Tuning a minibinder against a cupredoxin-like protein

The target is an EfeO-type cupredoxin-like domain-containing protein from an unclassified Limnohabitans, possibly just one domain of it. The site spans a stretch near its N-terminus, a helix farther along, and the acidic loop after that helix.

Target sequence: MQKKMMAMHSHSEHQHDDGVSKAGKPGVAANVVRTIHITMSDKNRFTPNSVKVKQGETIRFVVKNAGKKKHEMVIGSVEDIKAHNELMERFPGMEHDEPNMVDLESGQKGEIIWQFTEMGQFQFACLVTGHFEAGMKGVINVVKAPVKAKPKSQTPEDHSNHQH

The starting binder has 87 residues and three helices: MSEEEMKKFKKFDRKFAEEEAKEVRKFAEDFLKNSKSEKKKKKVRKYYRILKQYLRALDMAPDPKFFKFIERGYKYLLRKFFRVRNQ

Folding the sequences together gives this model.
């Protein structure tokens, strides 16, 4: 008992499980390479509802609730979103303070900083009762990062003010 | 999942939830009694309230897969809870 408390207190009891899931892990703000703006509406929709990111990227999602209803954004695998939805059904009103999500009242803004460590298709969703079932979800496609495209600044800059 | 595996899980789950609840409660009570910082006390009260909700969900987890999902969020929050002392 005391050993367990001391271990939790002095050292993180996990090595690589601190918020890590198949959809990635909490991002470090200094490593953010891209900011994506997401709007939530009372039509139970995210705008945009589809995003593409590269494996390994740390993304800042700036999320605004433009509606009058409470909405949330939760990032996860299909599996994790299903589990989270079941959790909310079993425990309506359960509070969450996890790094992959924001809960926003009308007009509020929030952010999620997330690093996408695995390739594949992941989701974001609002799991306020009934909203997911009404279609309030989006897709995150995590694709292979080009080994040679180097630094991302070079590739995007070439599109906008390119010379090289 | 076999009936035998489910019985083992439920026995483990009950014991885990009871032991964790004792540890979380002890930390919160000791901190709130001894700390001079109202700012830190407010954080501890908030995390304790939320952790109790996670512990109830862990206790009522229907299977090991659901348990592991809840446990991931619980452990993240638990670390933040214990680290308030270091702030």
């Amino acid at each position: 008992m005391q050993k367990k408390m001391m271990a939790m207190h002095s050292h993180s009891e996990h090595q690589h499980d601190d918020g890590v899931s198949k959809a990635g892990k909490p991002g470090v703000a200094a490593n953010v390479v891209r900011t994506i703006h997401i709007t939530m509406s009372d039509k139970n929709r995210f705008t945009p509802n589809s995003v593409k990111v590269k494996q390994g990227e740390t993304i800042r999602f700036v999320v605004k609730n433009a509606g009058k209803k409470k909405h949330e954004m939760v990032i996860g695998s299909v599996e994790d979103i299903k589990a989270h939805n079941e959790l909310m059904e079993r425990f309506p009103g359960m509070e969450h303070d996890e790094p992959n999500m924001v809960d926003l009242e009308s007009g509020q803004k929030g952010e999620i900083i997330w690093q996408f460590t695995e390739m594949g298709q992941f989701q974001f969703a609002c799991l306020v009762t009934g909203h997911f079932e009404a279609g309030m979800k989006g897709v995150i496609n995590v694709v292979k990062a080009p080994v040679k495209a180097k630094p991302k600044s070079q590739t995007p800059e070439d599109h906008s003010n390119h010379q090289h | 999942m076999s009936e035998e595996e489910m019985k083992k899980f439920k026995k483990f789950d009950r014991k885990f939830a009871e032991e964790e609840a004792k540890e979380v409660r002890k930390f919160a009570e000791d901190f709130l009694k001894n700390s001079k910082s109202e700012k830190k006390k407010k954080k501890v009260r908030k995390y304790y309230r939320i952790l109790k909700q996670y512990l109830r969900a862990l206790d009522m987890a229907p299977d090991p897969k659901f348990f592991k999902f809840i446990e991931r969020g619980y452990k993240y929050l638990l670390r933040k809870f214990f680290r308030v002392r270091n702030q």

All structures here, and all verdicts on binding, come from computation rather than measurement. Each trial mutates the working design, the best binder so far, and is compared with it.

Does predicted binding rise after Glu23Phe/Met60Gln/Leu77Tyr? The old residues touch target Met5, Phe91 and Asp97, respectively. Yes, it rises, and this becomes the working design. The pose shifts, Phe23 spreads across target Met5, Met6 and His9, and Gln60 stays against Phe91. Tyr77 hydrogen-bonds to the backbone of target Asp97. A ring plausibly suits methionines better than a charge does, but no single mutation can claim the gain.

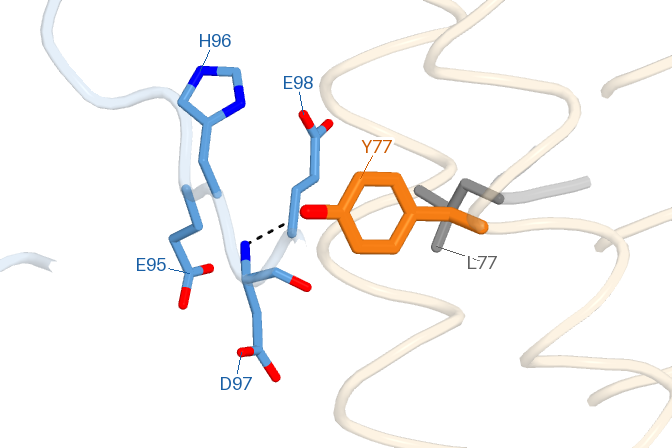
Leu77Tyr beside target Glu95, His96, Asp97 and Glu98, with the old side chain gray, the new one orange and target residues blue. Each close-up shows one of several predicted models, with close polar atoms joined by dashes; the text counts only contacts that most of the models share.

Which direction does predicted binding move with Glu20Ser/Phe69Ile/Arg72Leu/Tyr77Phe? Glu20 hydrogen-bonds to target His9, Phe69 rests on Asp80, Ala83 and His84, Arg72 pairs with Asp80, and Tyr77 bonds to Asp97's backbone. Sharply downward, with no reliable bound arrangement. Removing several polar anchors along with a ring may be too much at once.

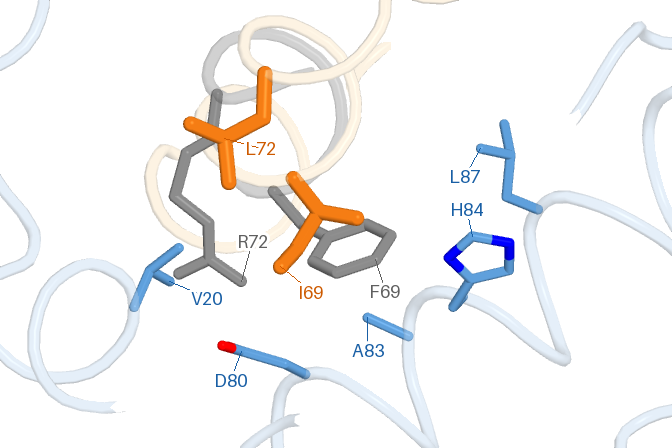
Phe69Ile and Arg72Leu near target Asp80, Ala83, His84 and Leu87.

Is the binder predicted to be weaker or stronger with Lys26Glu/Ile70Thr? Lys26 has no stable partner, and Ile70 leans on target Leu87. Neither, so the working design stays. Glu26 grazes target Gln2 and Thr70 only brushes Leu87, suggesting that isoleucine's bulk is dispensable.

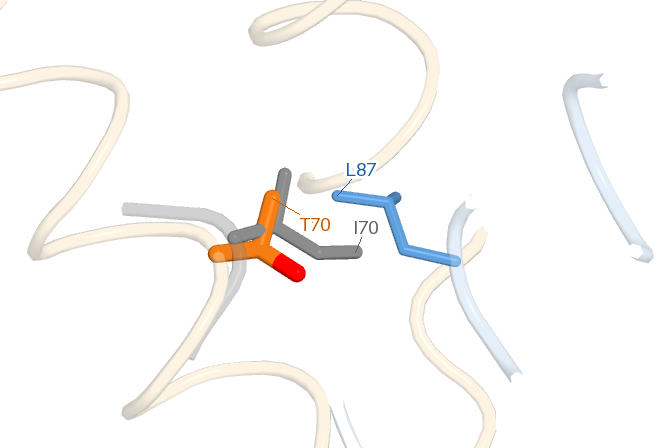
Ile70Thr beside target Leu87.

Does modelled binding improve after Phe27Gln/Ile50Met? Phe27 currently has no lasting target contact, while Ile50 sits against target Glu95. No, it falls. Met50 extends to target His96, but binder Phe23 loses target Met5 and binder Tyr54 loses its bond to Glu98. Phe27 may support the binder's own fold, though that is untested.

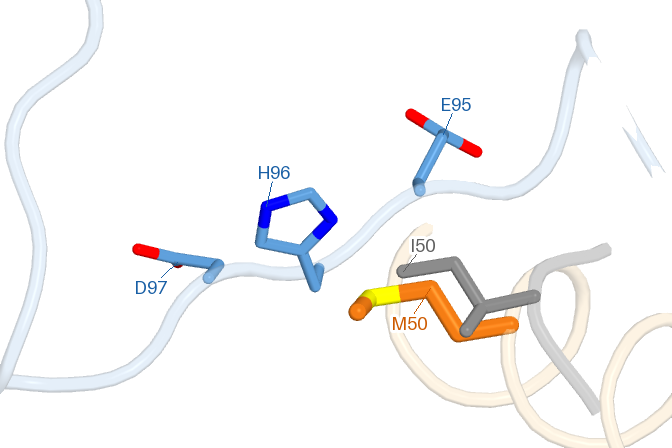
Ile50Met near target Glu95, His96 and Asp97.

Which way does predicted binding go with Arg49Met/Phe66Tyr/Tyr76Phe/Phe82Leu? Arg49 forms a salt bridge with target Glu95, Phe66 covers Ala83, Glu86, Leu87 and Arg90, and Tyr76 meets Asp18, Glu98 and Pro99. Phe82 has no regular partner. Steeply down, and no convincing complex emerges. Losing a positive charge and Tyr76's hydroxyl beside an acidic loop could contribute.

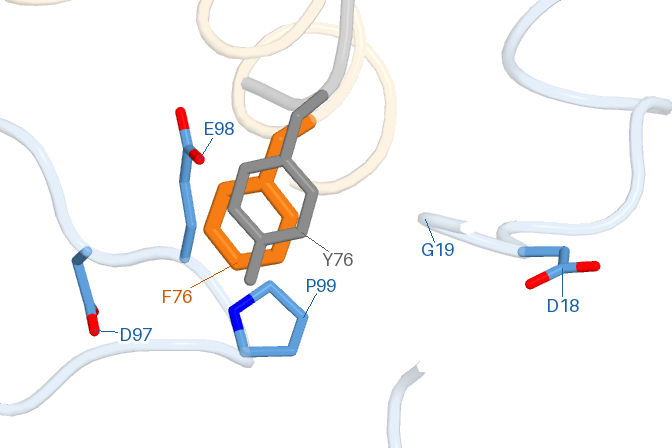
Tyr76Phe near target Asp18, Asp97, Glu98 and Pro99.

Weaker or stronger, by prediction: the binder with Phe69Trp/Tyr76Phe/Arg79Lys? Phe69 lies against target Asp80, Ala83 and His84, Tyr76 against Asp18, Glu98 and Pro99, and Arg79 pairs with Asp18. Much weaker, with no dependable placement on the target. Tryptophan may be too bulky here, although Tyr76Phe is again a suspect.

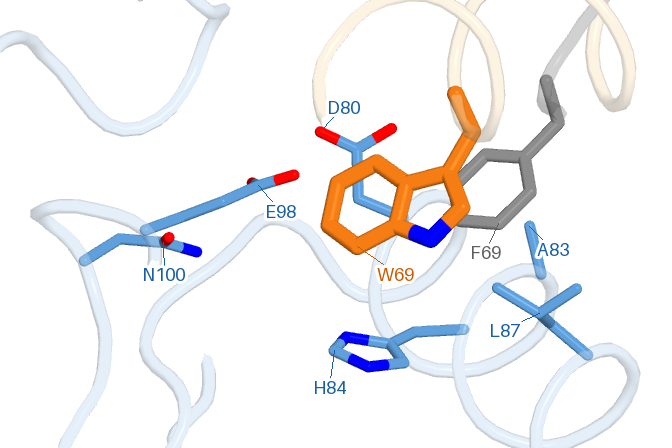
Phe69Trp near target Asp80, Ala83, His84 and Leu87.

Does computed binding rise after Ile50Met/Tyr54Arg/Phe66Leu/Gly73Leu? Ile50 touches target Glu95, Tyr54 touches Met94 and hydrogen-bonds to Glu98, Phe66 spans Ala83, Glu86, Leu87 and Arg90, and Gly73 has no partner. Yes, and all four mutations join the working design. Arg54 forms a salt bridge with target Glu98 and bonds to Glu95's backbone. Leu73 reaches Glu98, Met50 adds His96, and Leu66 keeps only Ala83 and Glu86. Matching the loop's charge and filling the space above a glycine are plausible reasons. Ile50Met also appeared in a losing trial, so its own worth is unclear.

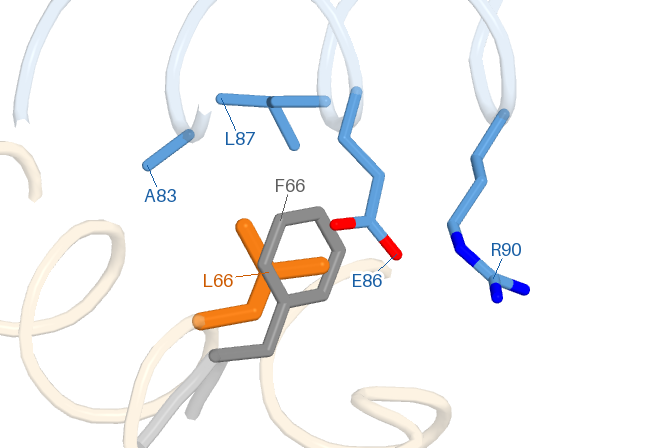
Phe66Leu near target Ala83, Glu86, Leu87 and Arg90.

Where does predicted binding head with Glu71Leu/Phe82Leu/Arg83Ser? Glu71 now touches target Met8, Phe82 touches Glu13, and Arg83 bonds to Gln15's backbone. Nowhere much, and the working design stands. Leu71 skims target Met8, Leu82 still meets Glu13, and Ser83 lets go. These contacts appear to carry little weight.

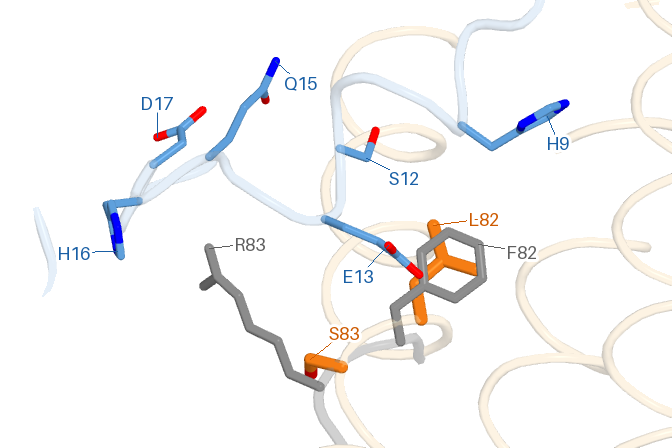
Phe82Leu and Arg83Ser near target Ser12, Glu13 and Gln15.

Is binding expected to be weaker or stronger with Phe16Thr/Ala57Leu/Tyr76Phe? Phe16 has no persistent target contact, Ala57 sits against target Phe91, and Tyr76 meets Val20, Glu98 and Pro99. Far weaker. Thr16 finds target Met6 and Leu57 adds Met94, but Phe76 loses Glu98. Binder Gln53 also loses a hydrogen bond to Glu95, and Arg72 its bond to Val20. The larger leucine may crowd the loop, or the missing hydroxyl may matter.

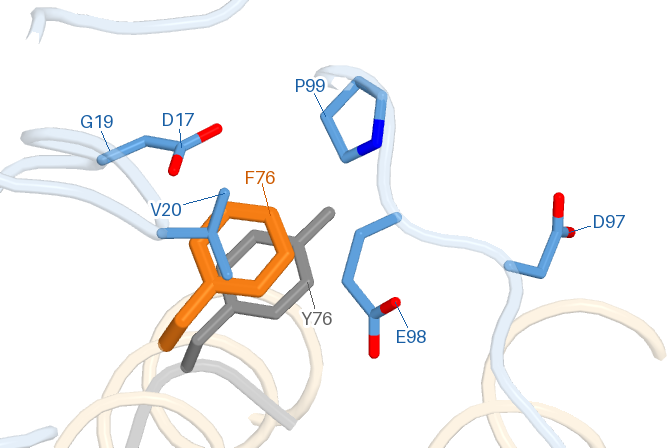
Tyr76Phe near target Val20, Asp97, Glu98 and Pro99.

Does predicted binding climb after Lys75Ser/Arg83Thr? Lys75 grazes target Ser12, and Arg83 bonds to Gln15's backbone. No, it stays about level, and neither mutation is kept. Both shorter side chains fall out of contact, again suggesting that this edge is optional.

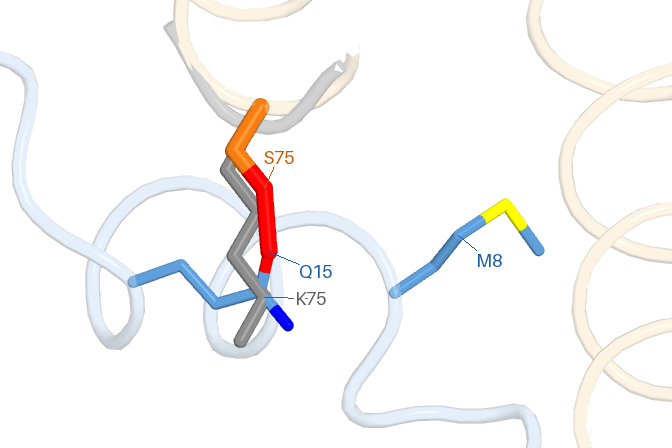
Lys75Ser near target Met8 and Gln15.

Which direction does modelled binding take with Glu19Arg/Phe69Tyr/Tyr77His? Glu19 has no fixed partner, Phe69 rests on target Asp80, Ala83 and His84, and Tyr77 hydrogen-bonds to Glu98 and the loop backbone. It stays flat, so nothing carries forward. Arg19 remains free, Tyr69 adds a hydrogen bond to target His84, and His77 keeps Glu98 but gives up the backbone bonds. Gains and losses may cancel.

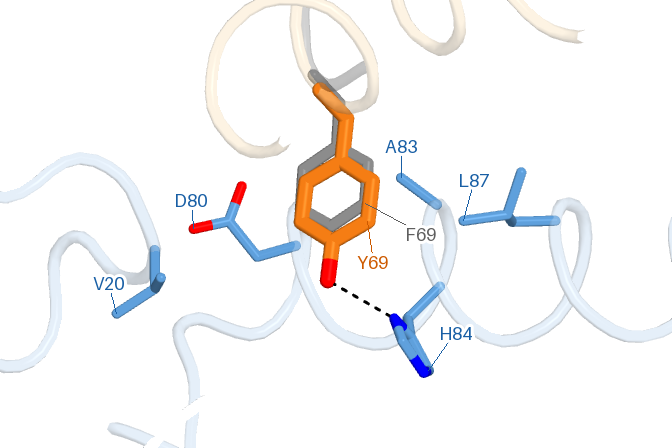
Phe69Tyr near target Asp80, Ala83, His84 and Leu87.

Weaker or stronger in the model: Lys8Leu/Phe67Tyr/Glu71Pro/Leu78Ala? Lys8 and Phe67 make no consistent target contact, Glu71 touches target Met8, and Leu78 meets His9 and Ser12. Much weaker, without a credible bound structure. Proline cannot donate a backbone hydrogen bond and may distort the third helix, which carries much of the interface.

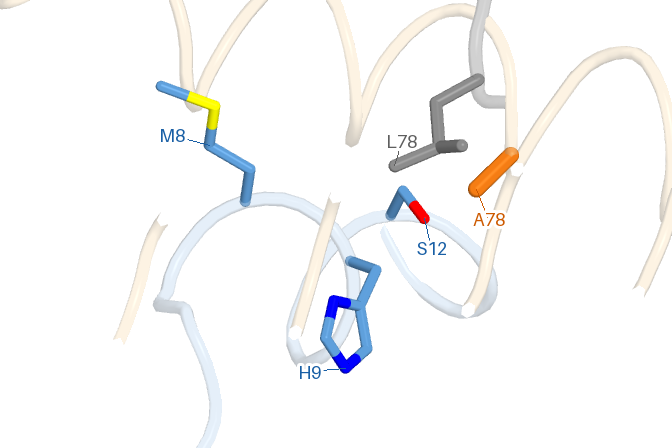
Leu78Ala, laid onto the earlier design's pose, near target Met8, His9 and Ser12.

Does predicted binding increase after Asp13Arg/Ile70Thr? Asp13 has no stable target partner, and Ile70 touches target Leu87. Yes, and this is the new working design. Arg13 stays out of contact and Thr70 keeps Leu87, while binder Phe23, Phe27 and Phe69 gain target Met5, Met6 and Leu87, respectively. Ile70Thr was part of a neutral pair earlier, so Arg13 may help indirectly, but the background has changed and the contacts don't settle it.

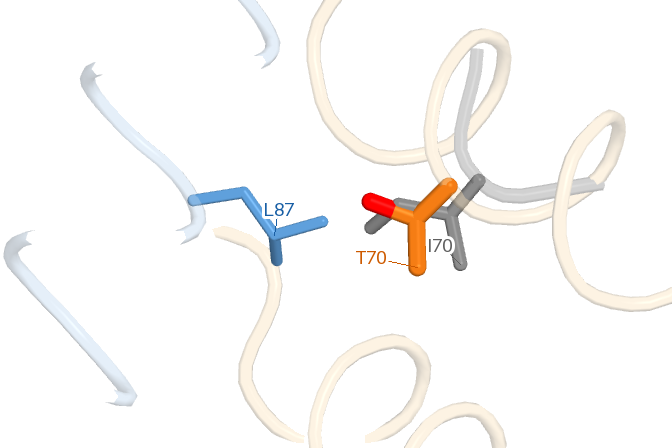
Ile70Thr next to target Leu87.

Which way does computed binding shift with Met50Leu/Tyr77Leu/Arg79Ser? Met50 touches target Glu95 and His96, Tyr77 bonds to Glu98 and the loop backbone, and Arg79 skims Asp17, Asp18 and Gly19. It hardly moves, and the working design remains. Leu50 trades target His96 for Asp97, Leu77 only grazes the loop, and Ser79 disengages. Tyr77's hydrogen bonds therefore seem nonessential in this setting.

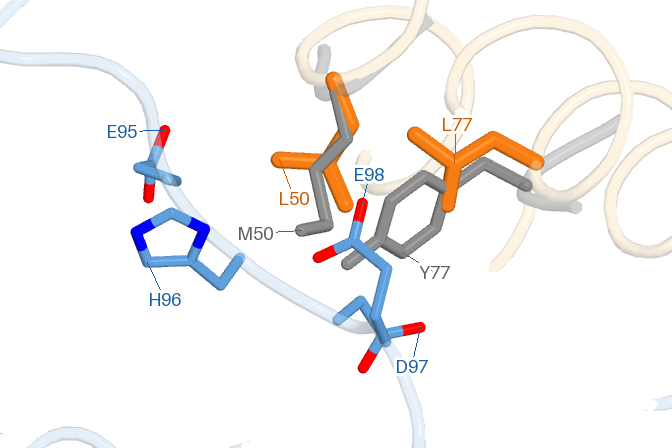
Tyr77Leu and Met50Leu near target Glu95, His96, Asp97 and Glu98.

Is the modelled interaction weaker or stronger with Met50Lys/Ala57Ser? Met50 lies against target Glu95 and His96, and Ala57 against Phe91. Weaker. Lys50 forms salt bridges with target Glu95 and Asp97, but binder Lys46 loses its own to Asp97 and Gln53 drops a bond to Glu95. The lysine may just compete for occupied partners, while Ser57 puts a polar group against target Phe91's greasy ring.

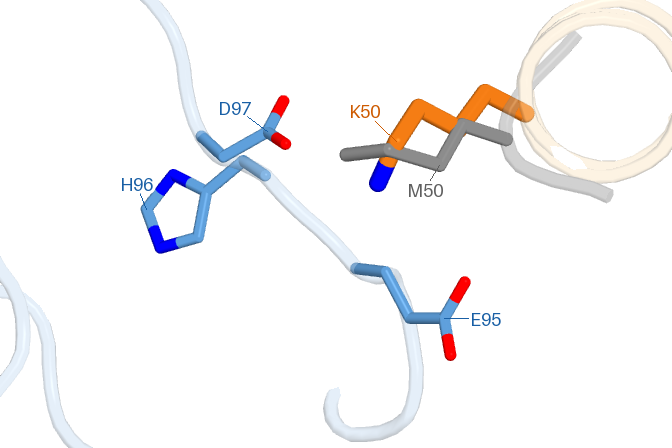
Met50Lys near target Glu95, His96 and Asp97.

Does predicted binding rise after Arg49His/Leu66Met/Leu78Phe? Arg49 pairs with target Glu95, Leu66 meets Ala83 and Glu86, and Leu78 brushes His9. No, it holds roughly steady, and these mutations are dropped. His49 gives up the salt bridge, while Met66 adds target Leu87 and Phe78 settles against His9. Extra packing may offset the lost charge pair.

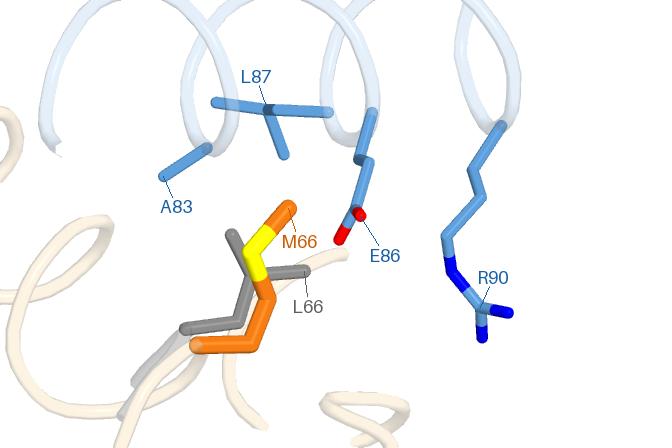
Leu66Met near target Ala83, Glu86, Leu87 and Arg90.

Which direction does predicted binding move with Lys26Glu/Gln53Ala/Leu66Gly? Lys26 touches target Gln2, Gln53 lies along Met94 and bonds to Glu95's side chain and backbone, and Leu66 meets Ala83 and Glu86. Far downward, with no trustworthy complex. Lys26Glu was tolerated earlier, so the likelier causes are losing Gln53's bonds and introducing glycine, which removes packing and loosens helices.

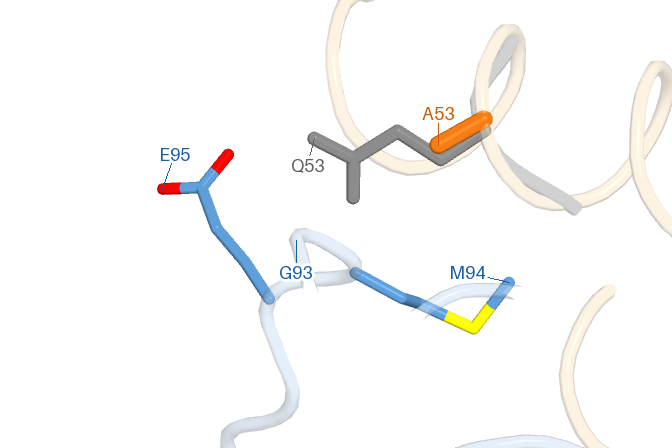
Gln53Ala, laid onto the earlier design's pose, near target Gly93, Met94 and Glu95.

The best design overall carries Asp13Arg/Glu23Phe/Ile50Met/Tyr54Arg/Met60Gln/Phe66Leu/Ile70Thr/Gly73Leu/Leu77Tyr. It is predicted to bind far better than the start, with a confidently modelled interface.

Final sequence: MSEEEMKKFKKFRRKFAEEEAKFVRKFAEDFLKNSKSEKKKKKVRKYYRMLKQRLRALDQAPDPKLFKFTERLYKYYLRKFFRVRNQ

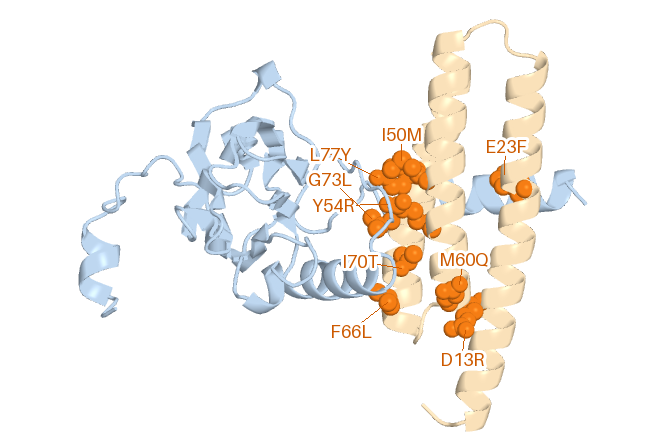
The whole final complex, with the target pale blue, the binder pale orange and side chains that differ from the start as orange spheres.

What does this target want? With every mutation tested in company, the clues are indirect. At its Glu95, Asp97 and Glu98, the predictions favor positive and hydrogen-bonding partners: binder Lys46, Arg49, Gln53 and Arg54, flanked by nonpolar residues at 50 and 73 and by Tyr76. Along the target helix they favor phenylalanine or tyrosine at binder position 69, leucine or methionine at 66, and Arg72 opposite target Asp80. Small, nonpolar binder Ala57 suits target Phe91, and binder Phe23 and Phe27 suit the N-terminal methionines. Binder positions 75, 77, 79, 82 and 83 look more forgiving.

The predictions argue against proline or a new glycine in the third helix, a larger or polar residue at 57, another positive charge at 50, and stripping away polar anchors wholesale. They also favor keeping Tyr76's hydroxyl, since every variant without it fared far worse.